Q: The target is an HTH marR-type domain-containing protein from Bacillota.

Target sequence: MNFPINNALKEYNRIYKETNRIYHDIALRLKLSDSAFDILYAICYLGDGCLQKDICNLSATSKQTINSSIRKLELNGYISLKHGKGRQMHIFLTDAGMNLAKERIFPVIEIENKVFDSMPEEESQELLRLSRKYIEMLEENAKEILQ

Starting minibinder: SDQEEEEAELAADLEDVQDIAGQLFDNELDGENDNLRERYRALAAKIAQLIERVKAAGLAGSEMMSRAEMLYEVVEAMI

Predicted complex (target, then binder):
């Protein structure tokens, strides 16, 4: 059975899938599992002392997988956890975690920064504007399901 | 068809070896070093066999082949 799928949706999904594949290959090249990569990247992106819940929100990975991976990283000395308000946990990189992030995560962030830095500013701003517009139109068209 | 089923099986096998590589990377971070070099060697051999099967299926120029070869290079360097 074939559902009618317009060409723009096909291309959008192809771009999304290609993006995910590139990041997966980068993680493998850097000798990180997807979960270790996601957690370390999220800490670097959000900043030292970020909340575990914010890592879960940033990642598509399940909360159970994130929690298990965070425990492993703590047990092996890459992160430390500190209690926050309302029993929330703040996550900090240890010296070993920072060294791992400098080796395995910072180069990825530099690549991502260079992608945007190498675009003409008007093109990068248009990409961001249209991406935001797509999200708004998706939410509006999905209103009856999301309500 | 037999050809579609073979390609799907090859794709699943590629995912399996990628998952195993991720597990070994995690084991290395966890400080579990027992037989790690031997496990990388076994994984490299498994990827090499997958590469030959992908060639035999007529997919030598495919994205699947390129990804399998990249994984082989990464894993072999760990031995």
């Amino acid at each position: 059975m074939n559902f009618p799928i317009n060409n723009a949706l096909k291309e959008y999904n192809r771009i999304y899938k290609e993006t995910n594949r590139i990041y997966h290959d980068i993680a493998l090249r850097l000798k990180l599992s997807d979960s270790a990569f996601d957690i370390l990247y999220a800490i670097c992106y959000l900043g030292d002392g970020c909340l575990q819940k914010d890592i879960c929100n940033l990642s598509a990975t399940s909360k159970q997988t994130i929690n298990s991976s965070i425990r492993k990283l703590e047990l092996n000395g890459y992160i430390s956890l500190k209690h926050g308000k309302g029993r929330q946990m703040h996550i900090f990189l240890t010296d070993a975690g920072m060294n791992l992030a400098k080796e395995r995560i910072f180069p990825v962030i530099e690549i991502e920064n260079k992608v945007f830095d190498s675009m003409p500013e008007e093109e990068s701003q248009e990409l961001l504007r249209l991406s935001r517009k797509y999200i708004e139109m998706l939410e509006e068209n999905a209103k009856e399901i999301l309500q | 068809s037999d050809q579609e089923e073979e390609e799907a099986e090859l794709a699943a096998d590629l995912e399996d070896v990628q998952d195993i590589a991720g597990q070994l990377f995690d084991n290395e971070l966890d400080g579990e070093n027992d037989n790690l070099r031997e496990r990388y060697r076994a994984l490299a051999a498994k990827i090499a066999q997958l590469i030959e099967r992908v060639k035999a299926a007529g997919l030598a120029g495919s994205e699947m082949m390129s990804r399998a070869e990249m994984l082989y290079e990464v894993v072999e360097a760990m031995i």

All structures and binding outcomes here are computed predictions, not measurements.

What happens with the binder substitutions N35G, in a loop, and A44L, in helix 2?

A: The starting design has no reliable pose, so neither original residue has a known partner. The pair is predicted to be tolerated. Neither G35 nor L44 keeps a lasting contact with the target, which may explain the indifference. The starting design remains the parent sequence.

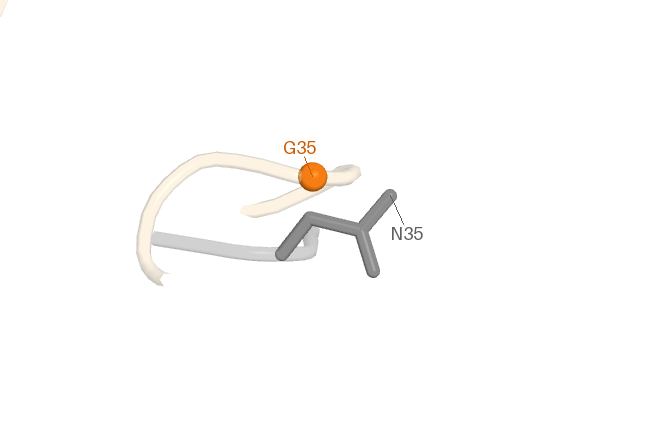
N35G, with no target residue near enough to draw; close-ups show old side chains in gray, new ones in orange and target residues in blue. These views use one predicted model apiece and draw its polar contacts as dashes; the description keeps to bonds found in a majority of the models.

Q: What about F25I with D26E, in the binder's first helix?

A: Neither old residue has defined contacts. This mutant is predicted to be damaging and is dropped. It trades an aromatic ring for a branched chain and lengthens an acid, but with no dependable pose, the cause is unclear.

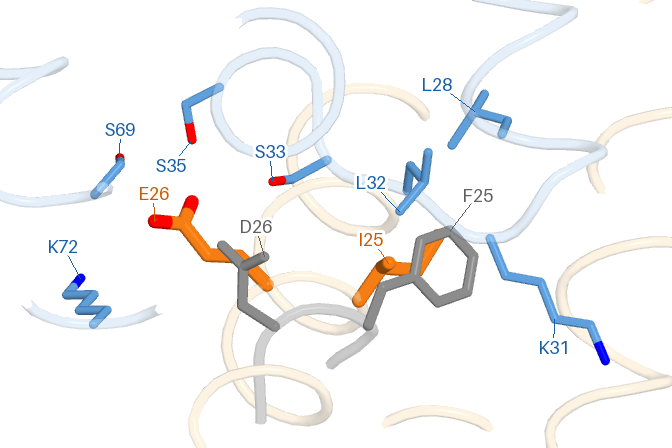
F25I and D26E, with target residues including L28, K31, L32 and S33.

Q: And F25E with L29D, in the same helix?

A: The partners of these two hydrophobic residues are unknown. Making both acidic is predicted to be damaging, and the mutant has no settled position either. Losing nonpolar surface may be the cost.

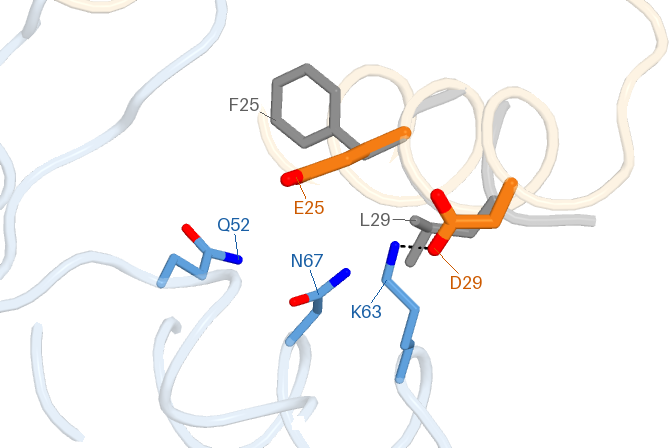
F25E and L29D near target Q52, K63 and N67, with the old binder overlaid on the new pose.

Q: How do G22L and D26S fare?

A: Both sites are in helix 1, without established contacts. Adding bulk at one and removing charge at the other is predicted to be damaging. Placement stays uncertain, and the two effects cannot be separated.

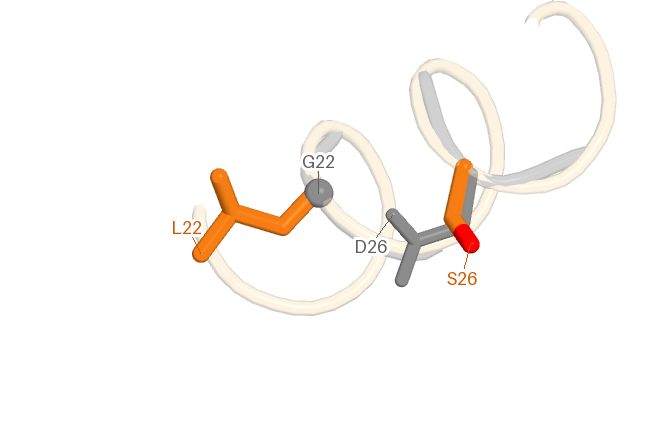
G22L and D26S, with the old binder overlaid on the new pose and no target residue near enough to draw.

Q: What does D30T do?

A: D30, late in helix 1, has no assignable partner. Threonine is predicted to be tolerated, though it brings no clear pose and is not kept. The charge seems dispensable in this background.

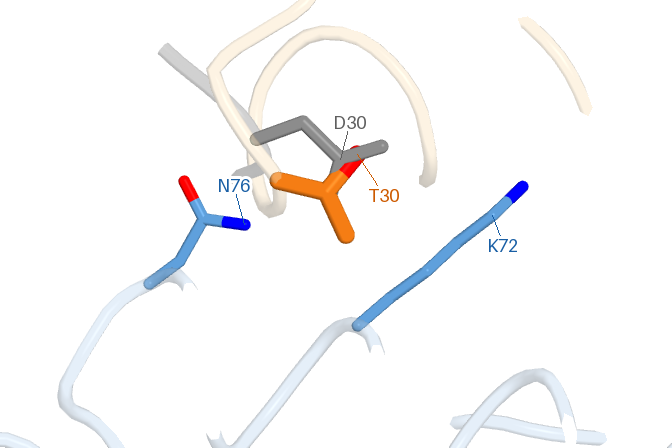
D30T with target K72 and N76.

Q: What about L71M and M78R, in the binder's third helix?

A: What the old residues touch is unresolved. Together the substitutions are predicted to be damaging. The binding mode remains undefined, so contacts cannot say whether the flexible methionine or the added positive charge is responsible.

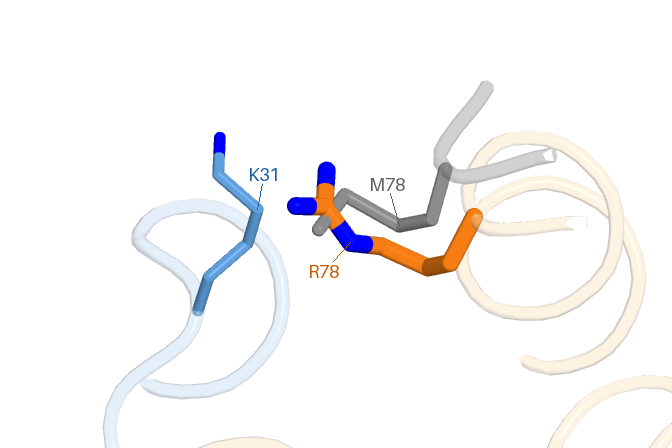
M78R with target K31.

Q: And D26N on its own?

A: D26 still has no known contact. Its neutral counterpart is predicted to be damaging, again without a trustworthy pose. Since the shapes are so similar, the negative charge may matter, although D26E kept that charge in another unfavorable mutant.

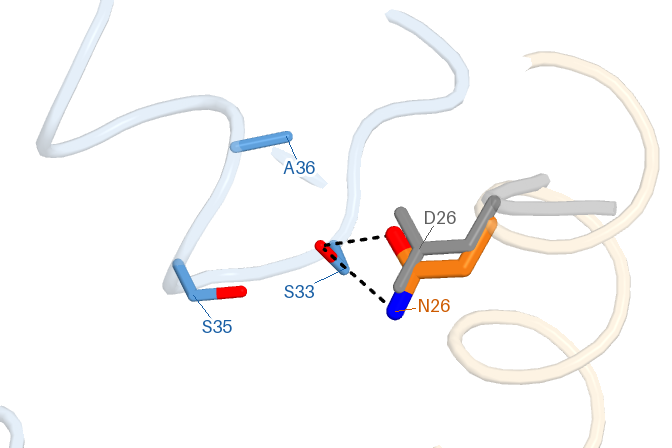
D26N with target S33, S35 and A36.

Q: How about D30M in helix 1 with E63K in helix 3?

A: Neither acid has an identified partner. The combination is predicted to be tolerated, but yields no firm placement and is set aside. The two effects could be small, or could cancel.

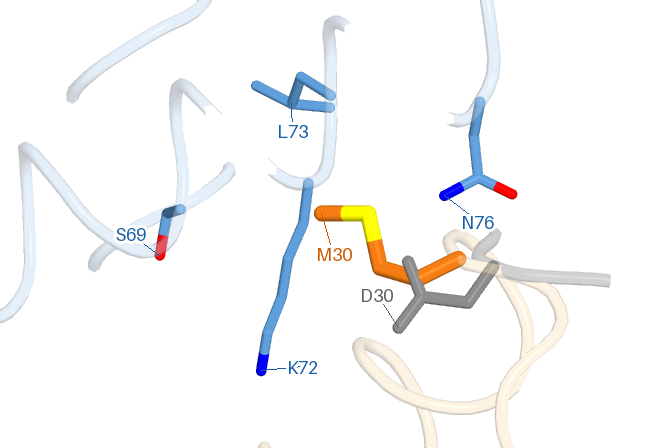
D30M with target S69, K72, L73 and N76.

Q: What if D30T is paired with M78A?

A: Contacts for D30 and M78 are still undefined. This pairing is predicted to be damaging and leaves the pose unresolved. Because D30T alone made little difference, suspicion falls on the alanine.

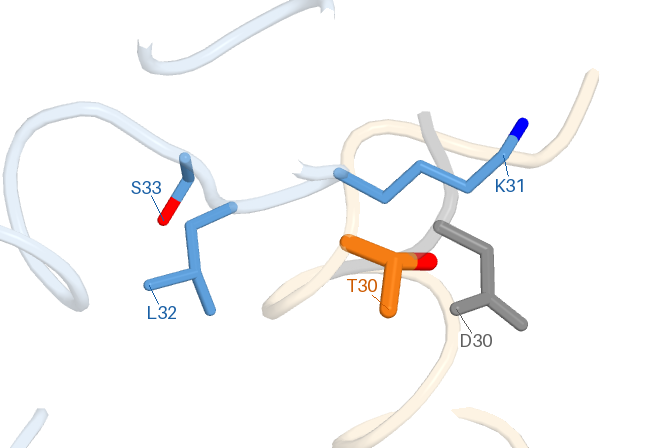
D30T near target K31, L32 and S33, with the old binder overlaid on the new pose.

Q: What does L29I do?

A: L29 has no known partner in the parent sequence. Its isomer is predicted to be damaging. No reliable contacts explain this, but branching next to the backbone may suit the helix or the target less well.

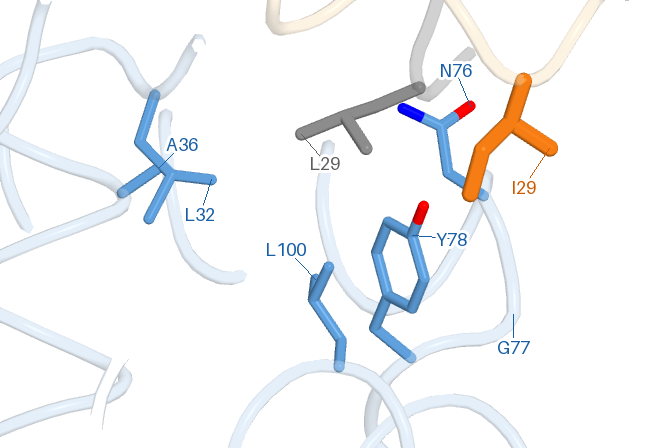
L29I with target residues including L32, Y78 and L100.

Q: And F25Y?

A: The neighbors of F25 remain uncertain. Adding a hydroxyl to its ring is predicted to be damaging, with no convincing pose. Alongside the isoleucine and glutamate mutants, this hints at a preference for a plain aromatic ring.

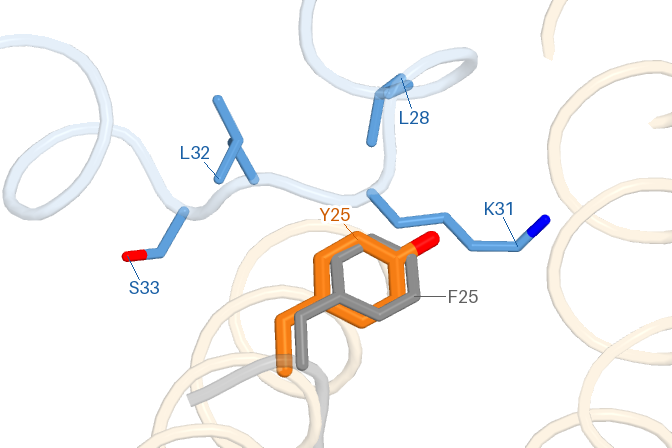
F25Y with target L28, K31, L32 and S33.

Q: What about G22N?

A: G22 has no established contact. Asparagine is predicted to be damaging, and the binder's placement is still unclear. Leucine here also belonged to an unfavorable mutant, so there may be little room for a side chain.

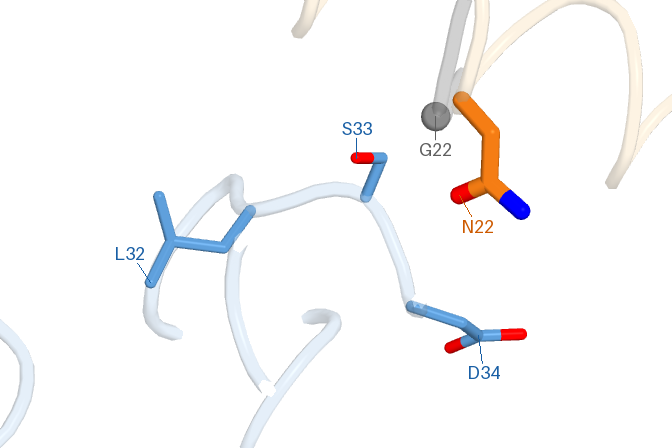
G22N with target L32, S33 and D34.

Q: How do Q18I in helix 1 and E63Q in helix 3 fare?

A: Neither old residue has a defined partner. The pair is predicted to be advantageous, and a credible pose now appears. Binder I18 rests against target L28, while binder Q63 lies along target R21 and hydrogen-bonds to it.

Isoleucine plausibly gives the leucine a nonpolar partner, and glutamine's amide can accept a hydrogen bond from arginine. Neither substitution is tested alone, so the credit is shared. This mutant becomes the parent sequence.

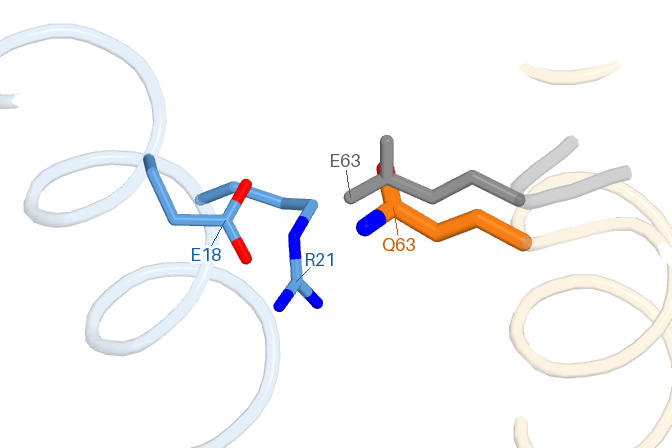
E63Q with target E18 and R21.

Q: What does D30F do in that background?

A: Binder D30 now lies against target K72 and hydrogen-bonds to N76. Phenylalanine is predicted to be advantageous. F30 contacts both K72 and L73, and its backbone makes a hydrogen bond to N76.

The ring probably covers the leucine and the hydrocarbon stem of the lysine, while the backbone bond needs no polar side chain. Threonine and methionine showed no such benefit, though they were tried before there was a clear pose. F30 joins the parent sequence.

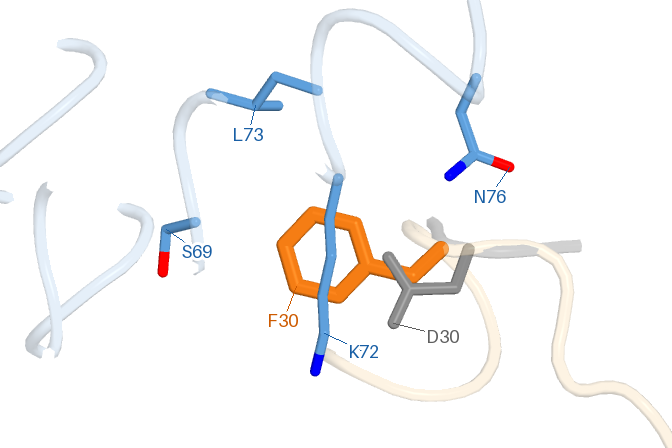
D30F with target S69, K72, L73 and N76.

Q: What about I18T together with F30G?

A: Binder I18 sits against target H24 and L28, and F30 holds its contacts with K72, L73 and N76. The double substitution is predicted to be severely damaging. T18 retains only L28, G30 just grazes N76, and binder R67 stops resting on target D25.

Binder L29 gains a backbone hydrogen bond to target Y78, and binder V74 reaches target L28, but these do not compensate. Lost hydrophobic packing is the likely cause, though its division between the sites is unknown. The parent sequence stands.

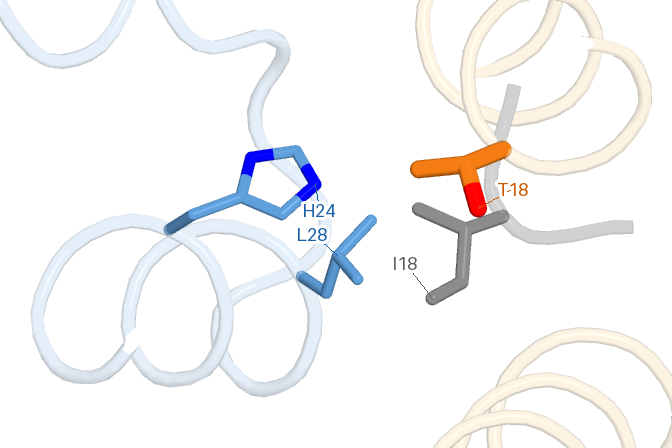
I18T with target H24 and L28.

Q: And A77E, near the end of helix 3?

A: Binder A77 has no persistent target contact. Glutamate is predicted to be damaging, even though E77 forms a salt bridge with target K31 and binder F30 adds packing against N76. The contacts do not account for the loss, and the alanine stays. A new salt bridge need not improve a design.

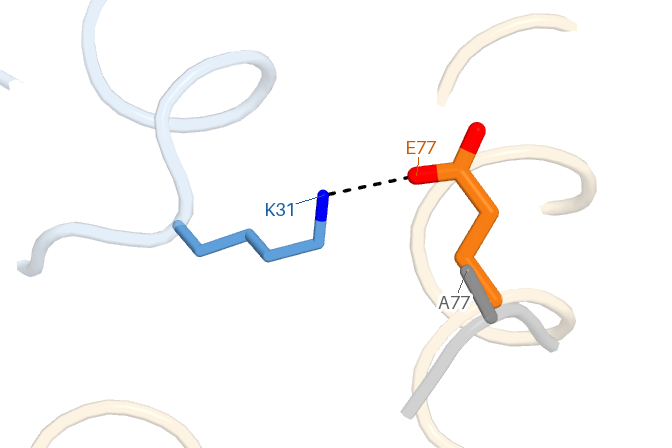
A77E with target K31.

Q: How does F30V with M70E fare?

A: Binder F30 engages target K72, L73 and N76, while M70, in helix 3, lies across target D25, L28 and R29. This mutant is predicted to be highly damaging, and the binder no longer has a dependable pose.

Valine may be too short to replace the ring, and glutamate would put a negative charge near D25, despite the neighboring R29. Either could be responsible, and neither is kept.

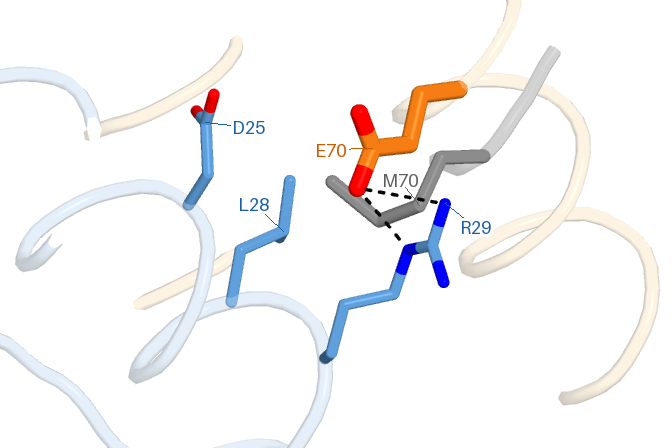
M70E with target D25, L28 and R29.

Q: What does M78S do?

A: Binder M78, at the end of helix 3, leans on target K31. Serine is predicted to be advantageous. S78 hydrogen-bonds to K31, and binder E28 gains a salt bridge to the same lysine.

A small polar residue may suit the lysine's charged tip while leaving room for E28. Size alone is a doubtful explanation, since alanine, which has no hydroxyl, appeared in an earlier unfavorable pair, as did arginine. S78 is carried into the parent sequence.

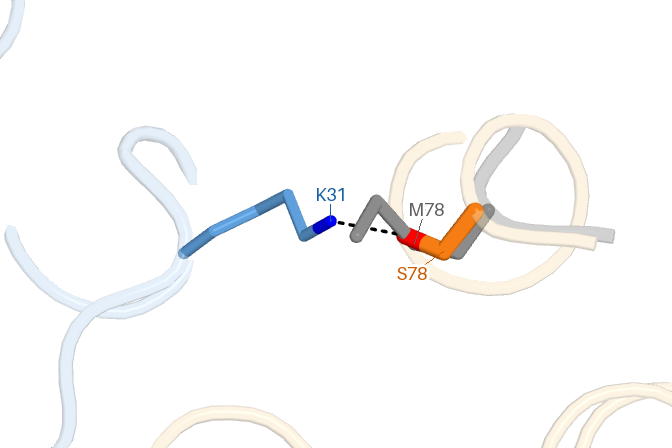
M78S with target K31.

Q: And M70L?

A: Binder M70 is nestled against target D25 and R29. Leucine is predicted to be strongly damaging. L70 loses both partners and only brushes target R71, suggesting that the binder has shifted.

Hydrophobicity alone does not seem sufficient. Methionine's slender, flexible chain may fit against these charged residues in a way that branched leucine cannot, so M70 stays.

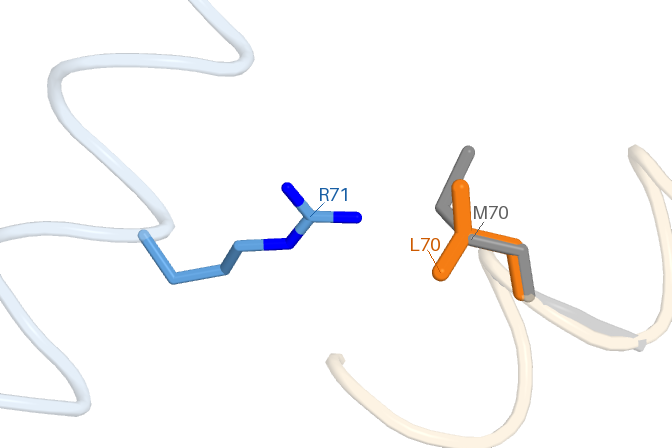
M70L near target R71, with the old binder overlaid on the new pose.

Q: Which design comes out best overall?

A: The one carrying Q18I, D30F, E63Q and M78S. It is predicted to bind far better than the starting design, with a confidently modelled interface.

Final sequence: SDQEEEEAELAADLEDVIDIAGQLFDNELFGENDNLRERYRALAAKIAQLIERVKAAGLAGSQMMSRAEMLYEVVEASI

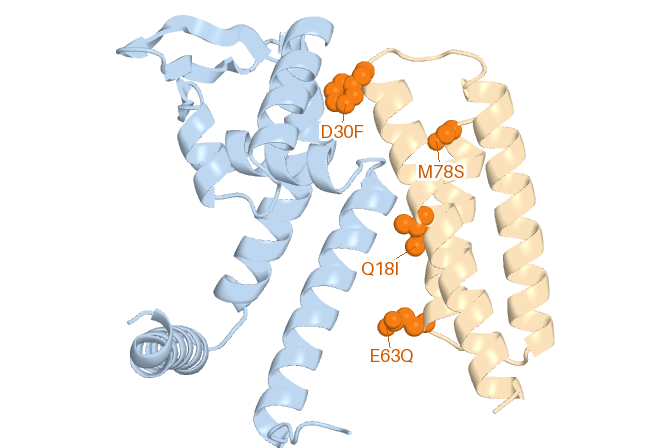
The final complex, with the target in pale blue, the binder in pale orange and side chains that differ from the start as orange spheres.

Q: What does this target want from a binder?

A: The predictions favor nonpolar side chains along binder helix 1. I18 meets target H24 and L28, F25 covers L28, K31 and L32, and L29 rests on Y78 and L100. F30 supplies an aromatic ring against K72, L73 and N76. Polar partners flank this packing, with binder D26 hydrogen-bonding to target S33 and binder E28 pairing with K31.

On helix 3, they favor flexible M70 against target D25 and R29, and small, polar S78 at K31. Binder Q63 hydrogen-bonds to R21, and V74 touches R29 and K31. Binder R67 and E73 form salt bridges with target D25 and R29 respectively, although R67 also lies near the like-charged R21. The roles of E28, R67, E73 and V74 rest on modelled contacts alone.

The predictions argue against leucine at binder position 70, glutamate at 77, and combinations that shrink F30 while making I18 or M70 polar. They also discourage replacing G22, F25, D26 or L29, even conservatively, though that evidence comes from designs without a reliable pose.